# Editing a minibinder against a DUF4259 protein

The target is a DUF4259 domain-containing protein from Longimicrobium sp.

Target sequence: MGAWGAGSFDNDDAVDWLADLEHARDLAPIDAAFATVTGEGEPGEPEASVAIAAAEVVAAIDGRPLADLPGEIVDWMASARLQPDPGLTERARAAVQRVRSSSGLKVLWGEGDPAEWYGHIDDLLGRLG

Starting binder: GPPPLSPAGQAFLETFRVYFRSRGPEGRERARALIREAIERARNVPLSEQEERYYEYLLRLLQ

Predicted starting complex, target first:
Amino acid sequence: MGAWGAGSFDNDDAVDWLADLEHARDLAPIDAAFATVTGEGEPGEPEASVAIAAAEVVAAIDGRPLADLPGEIVDWMASARLQPDPGLTERARAAVQRVRSSSGLKVLWGEGDPAEWYGHIDDLLGRLG
Amino acid sequence: GPPPLSPAGQAFLETFRVYFRSRGPEGRERARALIREAIERARNVPLSEQEERYYEYLLRLLQ
Repeated sequence: MGAWGAGSFDNDDAVDWLADLEHARDLAPIDAAFATVTGEGEPGEPEASVAIAAAEVVAAIDGRPLADLPGEIVDWMASARLQPDPGLTERARAAVQRVRSSSGLKVLWGEGDPAEWYGHIDDLLGRLG
Repeated sequence: GPPPLSPAGQAFLETFRVYFRSRGPEGRERARALIREAIERARNVPLSEQEERYYEYLLRLLQ
């Protein structure tokens, strides 16, 4: 169990986090995900993967979802009655930029052909504004 | 940027990191024990609105 591709939801950490998100009534799981990667120390692969998944949810909230966004996120957004959070998108961008520049996820994908992973990350950054 | 977290909020973040890094049922239970400790230490500590949301999320992870 681990990762089966470079996409944002192609790993167990993202999928496990998504199960936690499904029961949330606010943005705390998303904010926590970003906070774990933007503080001190290089993010490990697990929290970096979670932060990327959380950023995909933010892009979806902003109306620019990943084409194959998991249906659980669509269902959650429809039912969660989320309150607007100014600055959420900028926090998402900051988290993704940190994961892109320095993280265990960057290390993982740098051992192969990193162009696919950077393509996914840069697509996500574009959809966050 | 978001406001700085209090010492309790910083402990919540470290606990989230441990939880996200945990593997398997035994790792998950060890992470939950740390969540219980963080919640107990924060019981009478003033928390910001964001820190209260983290506290509530940690409670849900124990369920």

Nothing here is measured in the lab, as all structures and outcomes are computed predictions.

## Step 1: Q to R at position 50

The binder's Q50, on helix 3, only grazes the target's D31. Were the binder to carry R here, how would it fare against the starting design?

It is predicted to fare better. R50 forms a salt bridge with D31, and the binder's Y54 gains a hydrogen bond to the same aspartate. Among other shifts, the binder's R60 trades its salt bridge with target D26 for a hydrogen bond to the backbone of target H23. The new charge pair at D31 is the likeliest source of the gain, and the edit is carried forward.

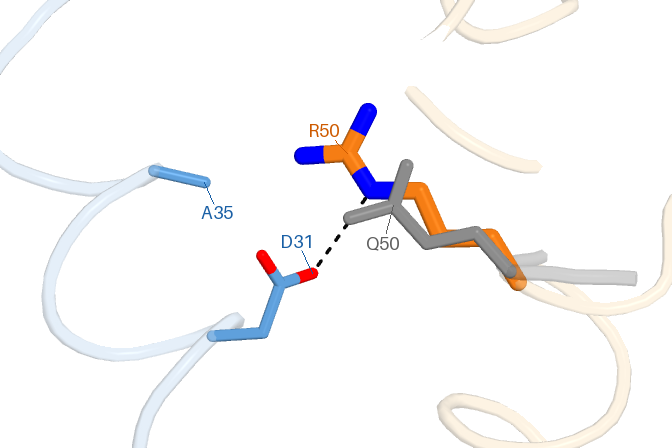
Q to R at position 50 beside target D31 and A35, with the old side chain gray, the new one orange and target residues blue. Each close-up shows one of several predicted models, with close polar atoms joined by dashes; some don't hold up in repeat predictions, and the text doesn't count them.

## Step 2: F to M at position 16

On binder helix 1, F16 rests against the target's A32. Does an M variant retain, exceed or fall short of the binding of the best design so far?

In the prediction it falls far short, so F16 stays. M16 still meets A32, while the binder's R60 loses its hydrogen bond to target H23. These contacts hardly explain so large a drop, though a flexible chain may fill the space less well than a rigid ring.

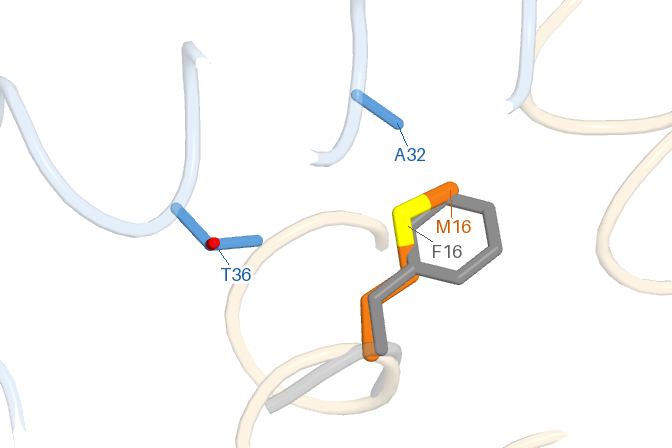
F to M at position 16, with target A32 and T36.

## Step 3: R to E at position 53

R53, on binder helix 3, lies at the fringe of the target's D26 and A28. How would reversing its charge with E affect binding?

The predicted effect is neutral, and the edit is not kept. E53 makes the same faint contacts, and the bond from binder R60 to target H23 is lost. Position 53 is probably too loosely engaged for its charge to matter much.

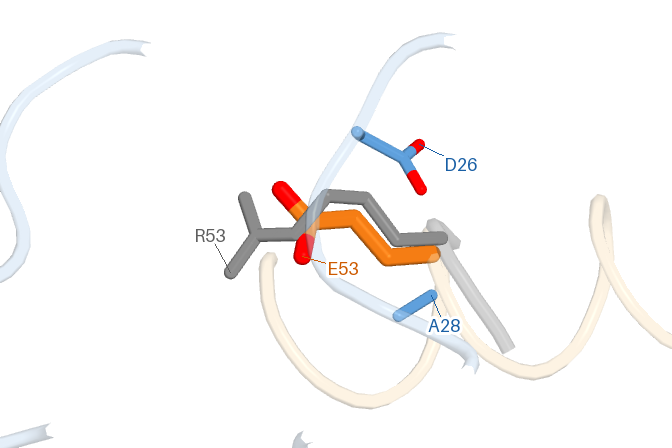
R to E at position 53, with target D26 and A28.

## Step 4: L to V at position 13

The binder's L13, on helix 1, sits against target A35 and T36. Is the V variant a stronger binder than the best design so far, or a weaker one?

It is predicted to be stronger, and V13 is carried forward alongside R50. Valine touches the same two residues, while the binder's R17 gains contact with target E47 and its R60 lets go of target H23. Perhaps the shorter side chain lets helix 1 settle more snugly, although the contacts at position 13 do not show this.

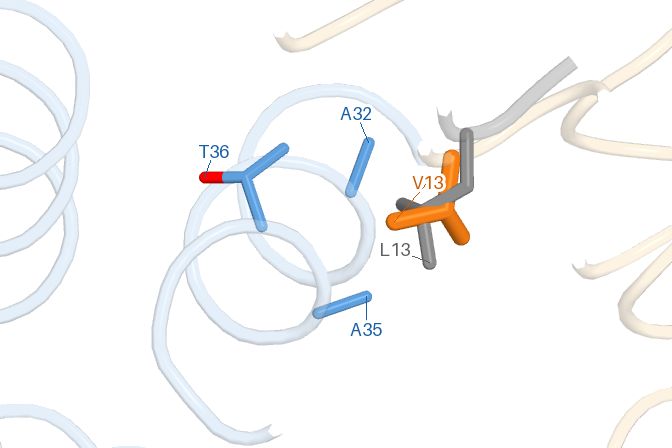
L to V at position 13, with target A32, A35 and T36.

## Step 5: F to L at position 20

F20, on binder helix 1, nestles among the target's W17, T36, E47 and V50. Is L here bad news for binding?

Yes, predicted binding suffers badly, and F20 stays. L20 keeps E47 and V50 but no longer reaches W17 or T36. The binder's F16 picks up contact with T36, without making up the loss. Leucine is hydrophobic, but it seems to lack the size and flat face needed to span this patch.

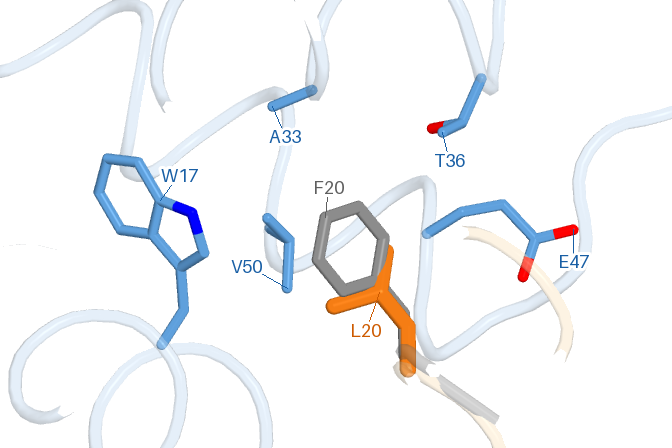
F to L at position 20, with target W17, A33, T36, E47 and V50.

## Step 6: R to K at position 21

The binder's R21, on helix 1, leans on target P46 and forms a salt bridge with target E47. What is the expected effect of K?

It is expected to diminish binding, so the edit is dropped. K21 keeps both the P46 contact and the salt bridge, which leaves the loss unexplained by contacts alone. Lysine's amine may offer poorer hydrogen-bond geometry here than arginine's flat end group.

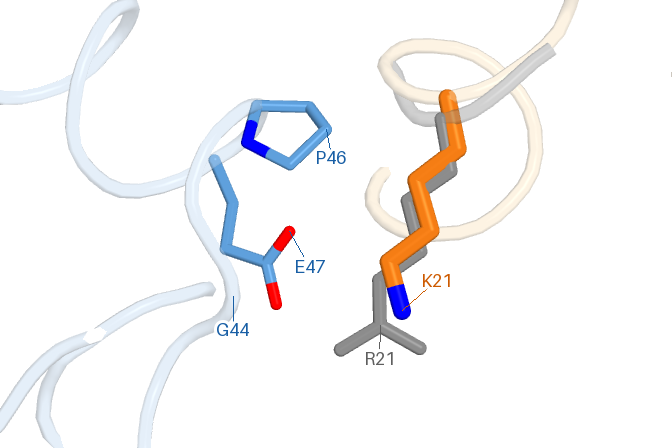
R to K at position 21, with target G44, P46 and E47.

## Step 7: R to K at position 23

From a binder loop, R23 makes a salt bridge to the target's D13. Were the binder to carry K instead, how would it compare with the best design so far?

The prediction puts it on par, and R23 stays. K23 forms the same bridge to D13, suggesting that either positive side chain can serve in this loop.

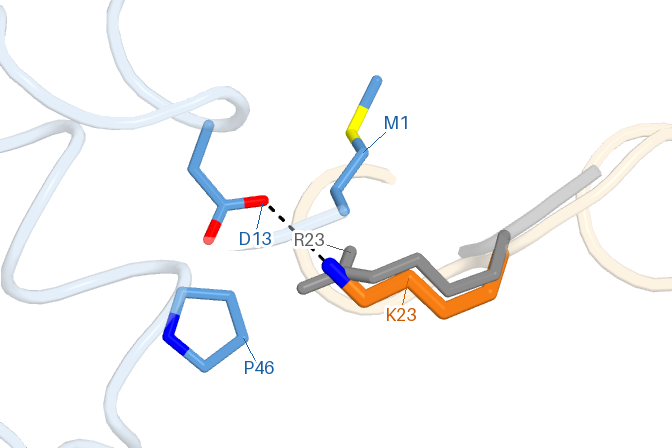
R to K at position 23, with target M1, D13 and P46.

## Step 8: F to I at position 16

The ring of binder F16 lies over target A32. With I in its place, does the binder retain, exceed or fall short of the binding of the best design so far?

Its computed binding falls short, and the edit is set aside. I16 touches target T36 instead of A32. The shorter, branched side chain probably cannot cover the surface that the small alanine leaves open to a ring.

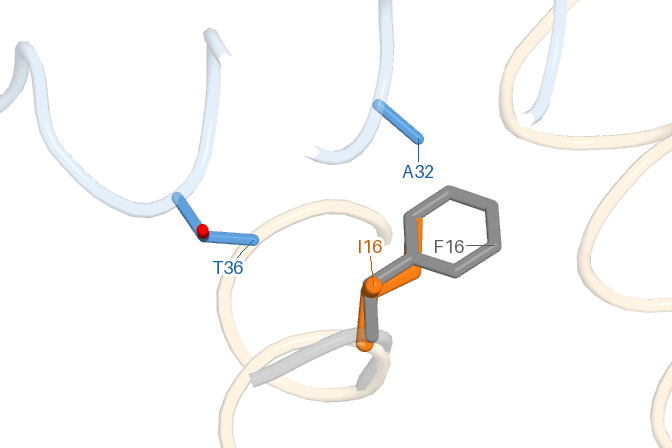
F to I at position 16, with target A32 and T36.

## Step 9: F to R at position 20

Binder F20 spans the target's W17, T36, E47 and V50. How does putting R there affect binding?

The predicted effect is strongly unfavourable, so F20 remains. The arginine forms a salt bridge with the target's D20 but gives up all the ring's contacts, and binder R17 loses touch with target E47. A new charge pair appears to be a poor trade for that packing, even on an acidic surface.

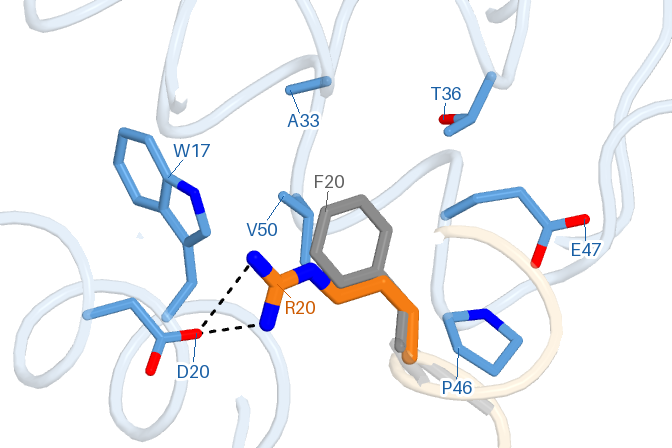
F to R at position 20, with target residues including W17, D20, T36, E47 and V50.

## Step 10: Y to M at position 54

Y54, on binder helix 3, lies against target D31 and A32 and makes a hydrogen bond to D31. Would M give a stronger binder than the best design so far, or a weaker one?

A weaker one is predicted, and the edit is not kept. M54 loses those contacts and merely brushes target A35. Elsewhere, binder R60 regains its salt bridge with target D26, while binder R17 parts from target E47. The cost could come from losing the ring, its hydrogen bond or both.

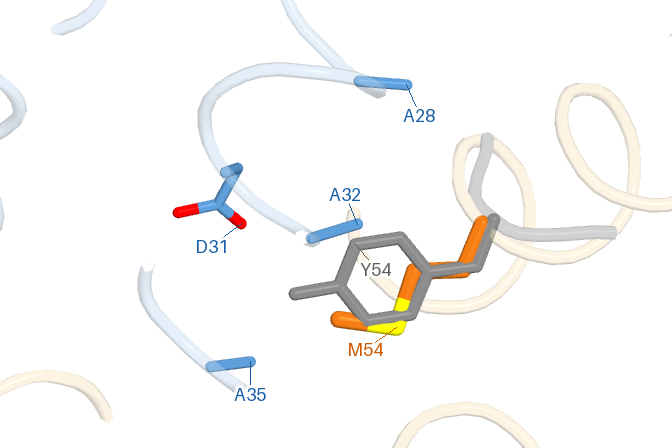
Y to M at position 54, with target A28, D31, A32 and A35.

## Step 11: R to F at position 17

On helix 1, the binder's R17 runs along target T36 and E47 and donates a hydrogen bond to the T36 backbone. Is F here bad news for binding?

Yes, modelled binding drops sharply, and R17 stays. The binder adopts a different pose, with F17 against target A60, G63, P65, V74 and M77. Phenylalanine's side chain cannot make the hydrogen bond, so the edit may remove an anchor while favouring a greasier patch elsewhere.

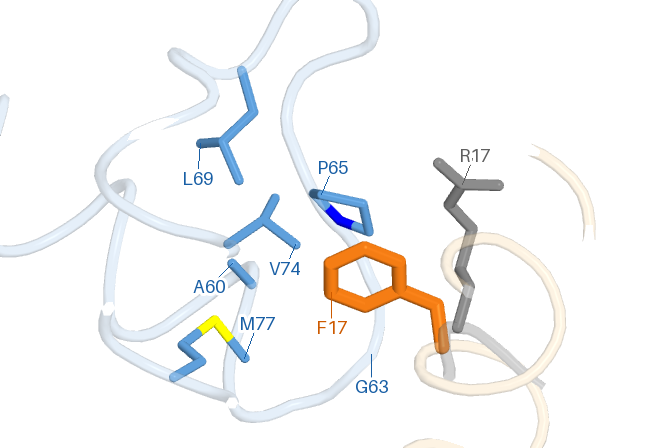
R to F at position 17, with the old binder laid onto the new pose near target A60, G63, P65, L69, V74 and M77.

## Step 12: Y to F at position 54

Binder Y54 covers target D31 and A32 and is hydrogen-bonded to D31. What is the expected effect of F, which lacks the hydroxyl?

It is expected to have essentially no effect, and Y54 stays. F54 loses the hydrogen bond but still sits on both residues, and binder Y57 gains contact with target D20. Taken with the methionine result, this suggests that the ring matters more than its hydroxyl.

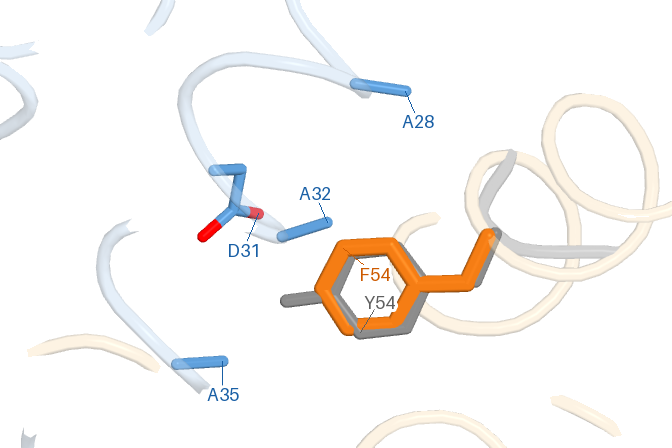
Y to F at position 54, with target A28, D31, A32 and A35.

## Step 13: F to Q at position 20

The target's W17, T36, E47 and V50 surround binder F20. Were the binder to carry Q there, how would it fare against the best design so far?

It is predicted to fare far worse, and the edit is dropped. Q20 makes a hydrogen bond to T36 but reproduces none of the ring's packing. A polar amide seems unable to replace a broad nonpolar face here.

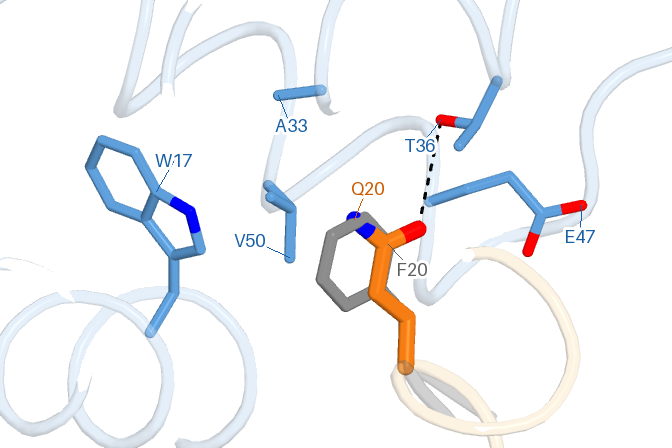
F to Q at position 20, with target W17, A33, T36, E47 and V50.

## Step 14: F to K at position 20

This edit puts lysine where the ring of binder F20 meets target W17, T36, E47 and V50. Does the variant retain, exceed or fall short of the binding of the best design so far?

Its predicted binding falls far short, so F20 is retained. The variant cannot be placed reliably on the target, so no new contacts can be described. Putting a charge in place of the ring plausibly removes a central anchor.

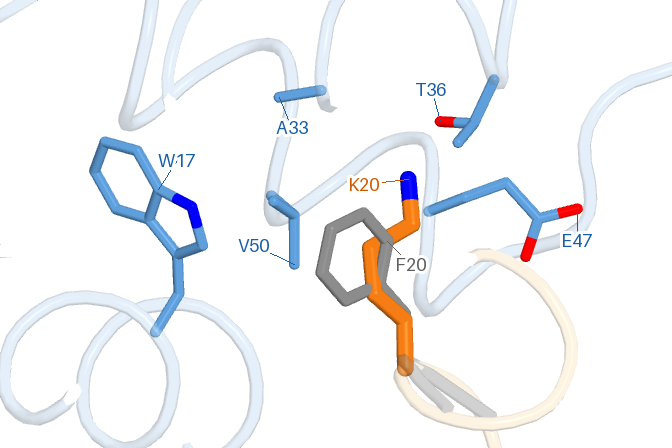
F to K at position 20, with the variant laid onto the earlier design's pose near target W17, A33, T36, E47 and V50.

## Step 15: R to Q at position 21

Binder R21 touches target P46 and pairs its charge with target E47. How does the uncharged Q affect binding?

Computed binding is about the same, and R21 stays. Q21 rests against P46 and E47 and makes a hydrogen bond to E47, so a positive charge appears optional. Glutamine and arginine both end in a flat hydrogen-bond donor, which may be why they do better than lysine.

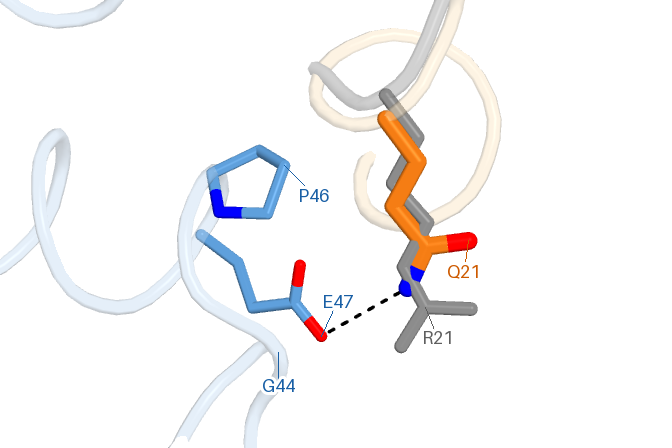
R to Q at position 21, with target G44, P46 and E47.

## Step 16: F to V at position 16

Binder F16 has target A32 as its partner. Does the much smaller V make a stronger binder than the best design so far, or a weaker one?

It makes a weaker one in the prediction, and is not kept. Like isoleucine, V16 touches target T36 and leaves A32. Since methionine reaches A32 and still does poorly, the ring's shape probably counts for more than the contact alone.

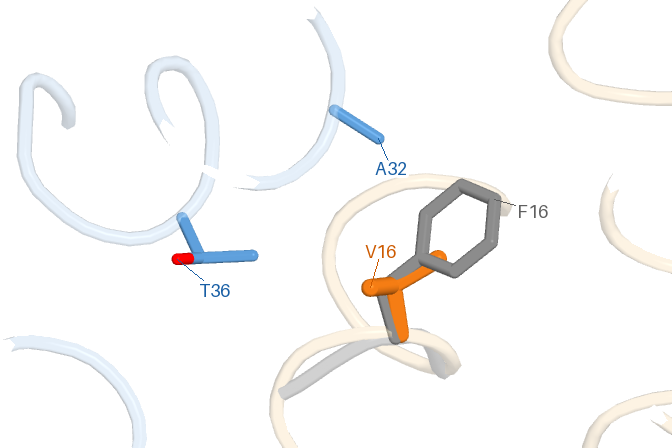
F to V at position 16, with target A32 and T36.

## Step 17: Y to F at position 19

Y19, on binder helix 1, makes only glancing contact with the target's D20. Is F here bad news for binding?

No, the predicted news is neutral, and Y19 stays. F19 skims D20 just as lightly, so the hydroxyl seems to add little to the interface.

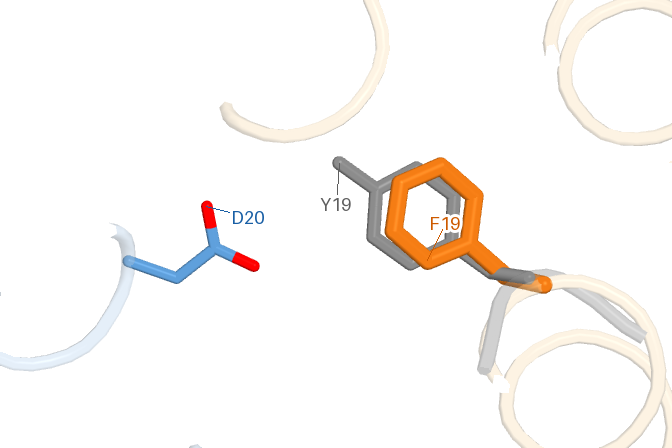
Y to F at position 19, with target D20.

## Which design comes out best?

The best design carries Q to R at position 50 and L to V at position 13. It is predicted to bind far better than the starting design, and its interface is modelled with confidence.

Final binder: GPPPLSPAGQAFVETFRVYFRSRGPEGRERARALIREAIERARNVPLSEREERYYEYLLRLLQ

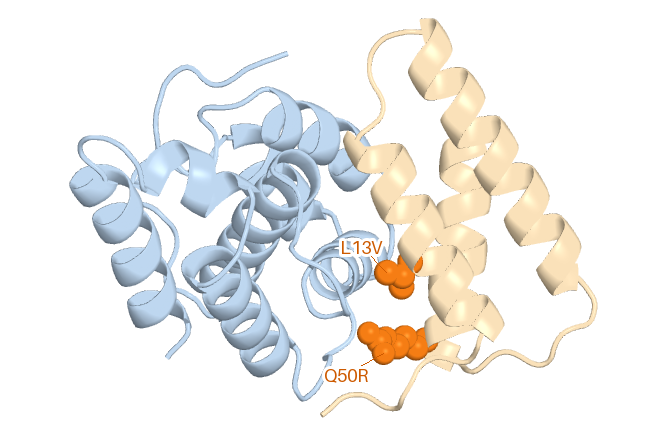
The final complex, with the target pale blue, the binder pale orange and the edited side chains V13 and R50 as orange spheres.

## What does this target want from a binder?

The predictions favour aromatic rings on the target's nonpolar patches, with polar partners for the acidic residues around them. On binder helix 1, F20 covers target W17, T36, E47 and V50, and every replacement tried, whether aliphatic, polar or positive, does far worse. Binder F16, over target A32, beats M, I and V, while position 13 prefers the compact V to L. On helix 3, position 54 accepts either Y or F against target D31 and A32, but does worse with M.

Among the binder's polar residues, the predictions favour R50 paired with target D31 and R17 bonded to the backbone of target T36. Position 21 takes R or Q opposite target E47, and position 23 takes R or K opposite target D13. The lightly engaged positions 19 and 53 tolerate the edits tried.

The edits to avoid, by these predictions, are removing the binder's rings at positions 16, 20 and 54, replacing its R17 with F, and using K at position 21.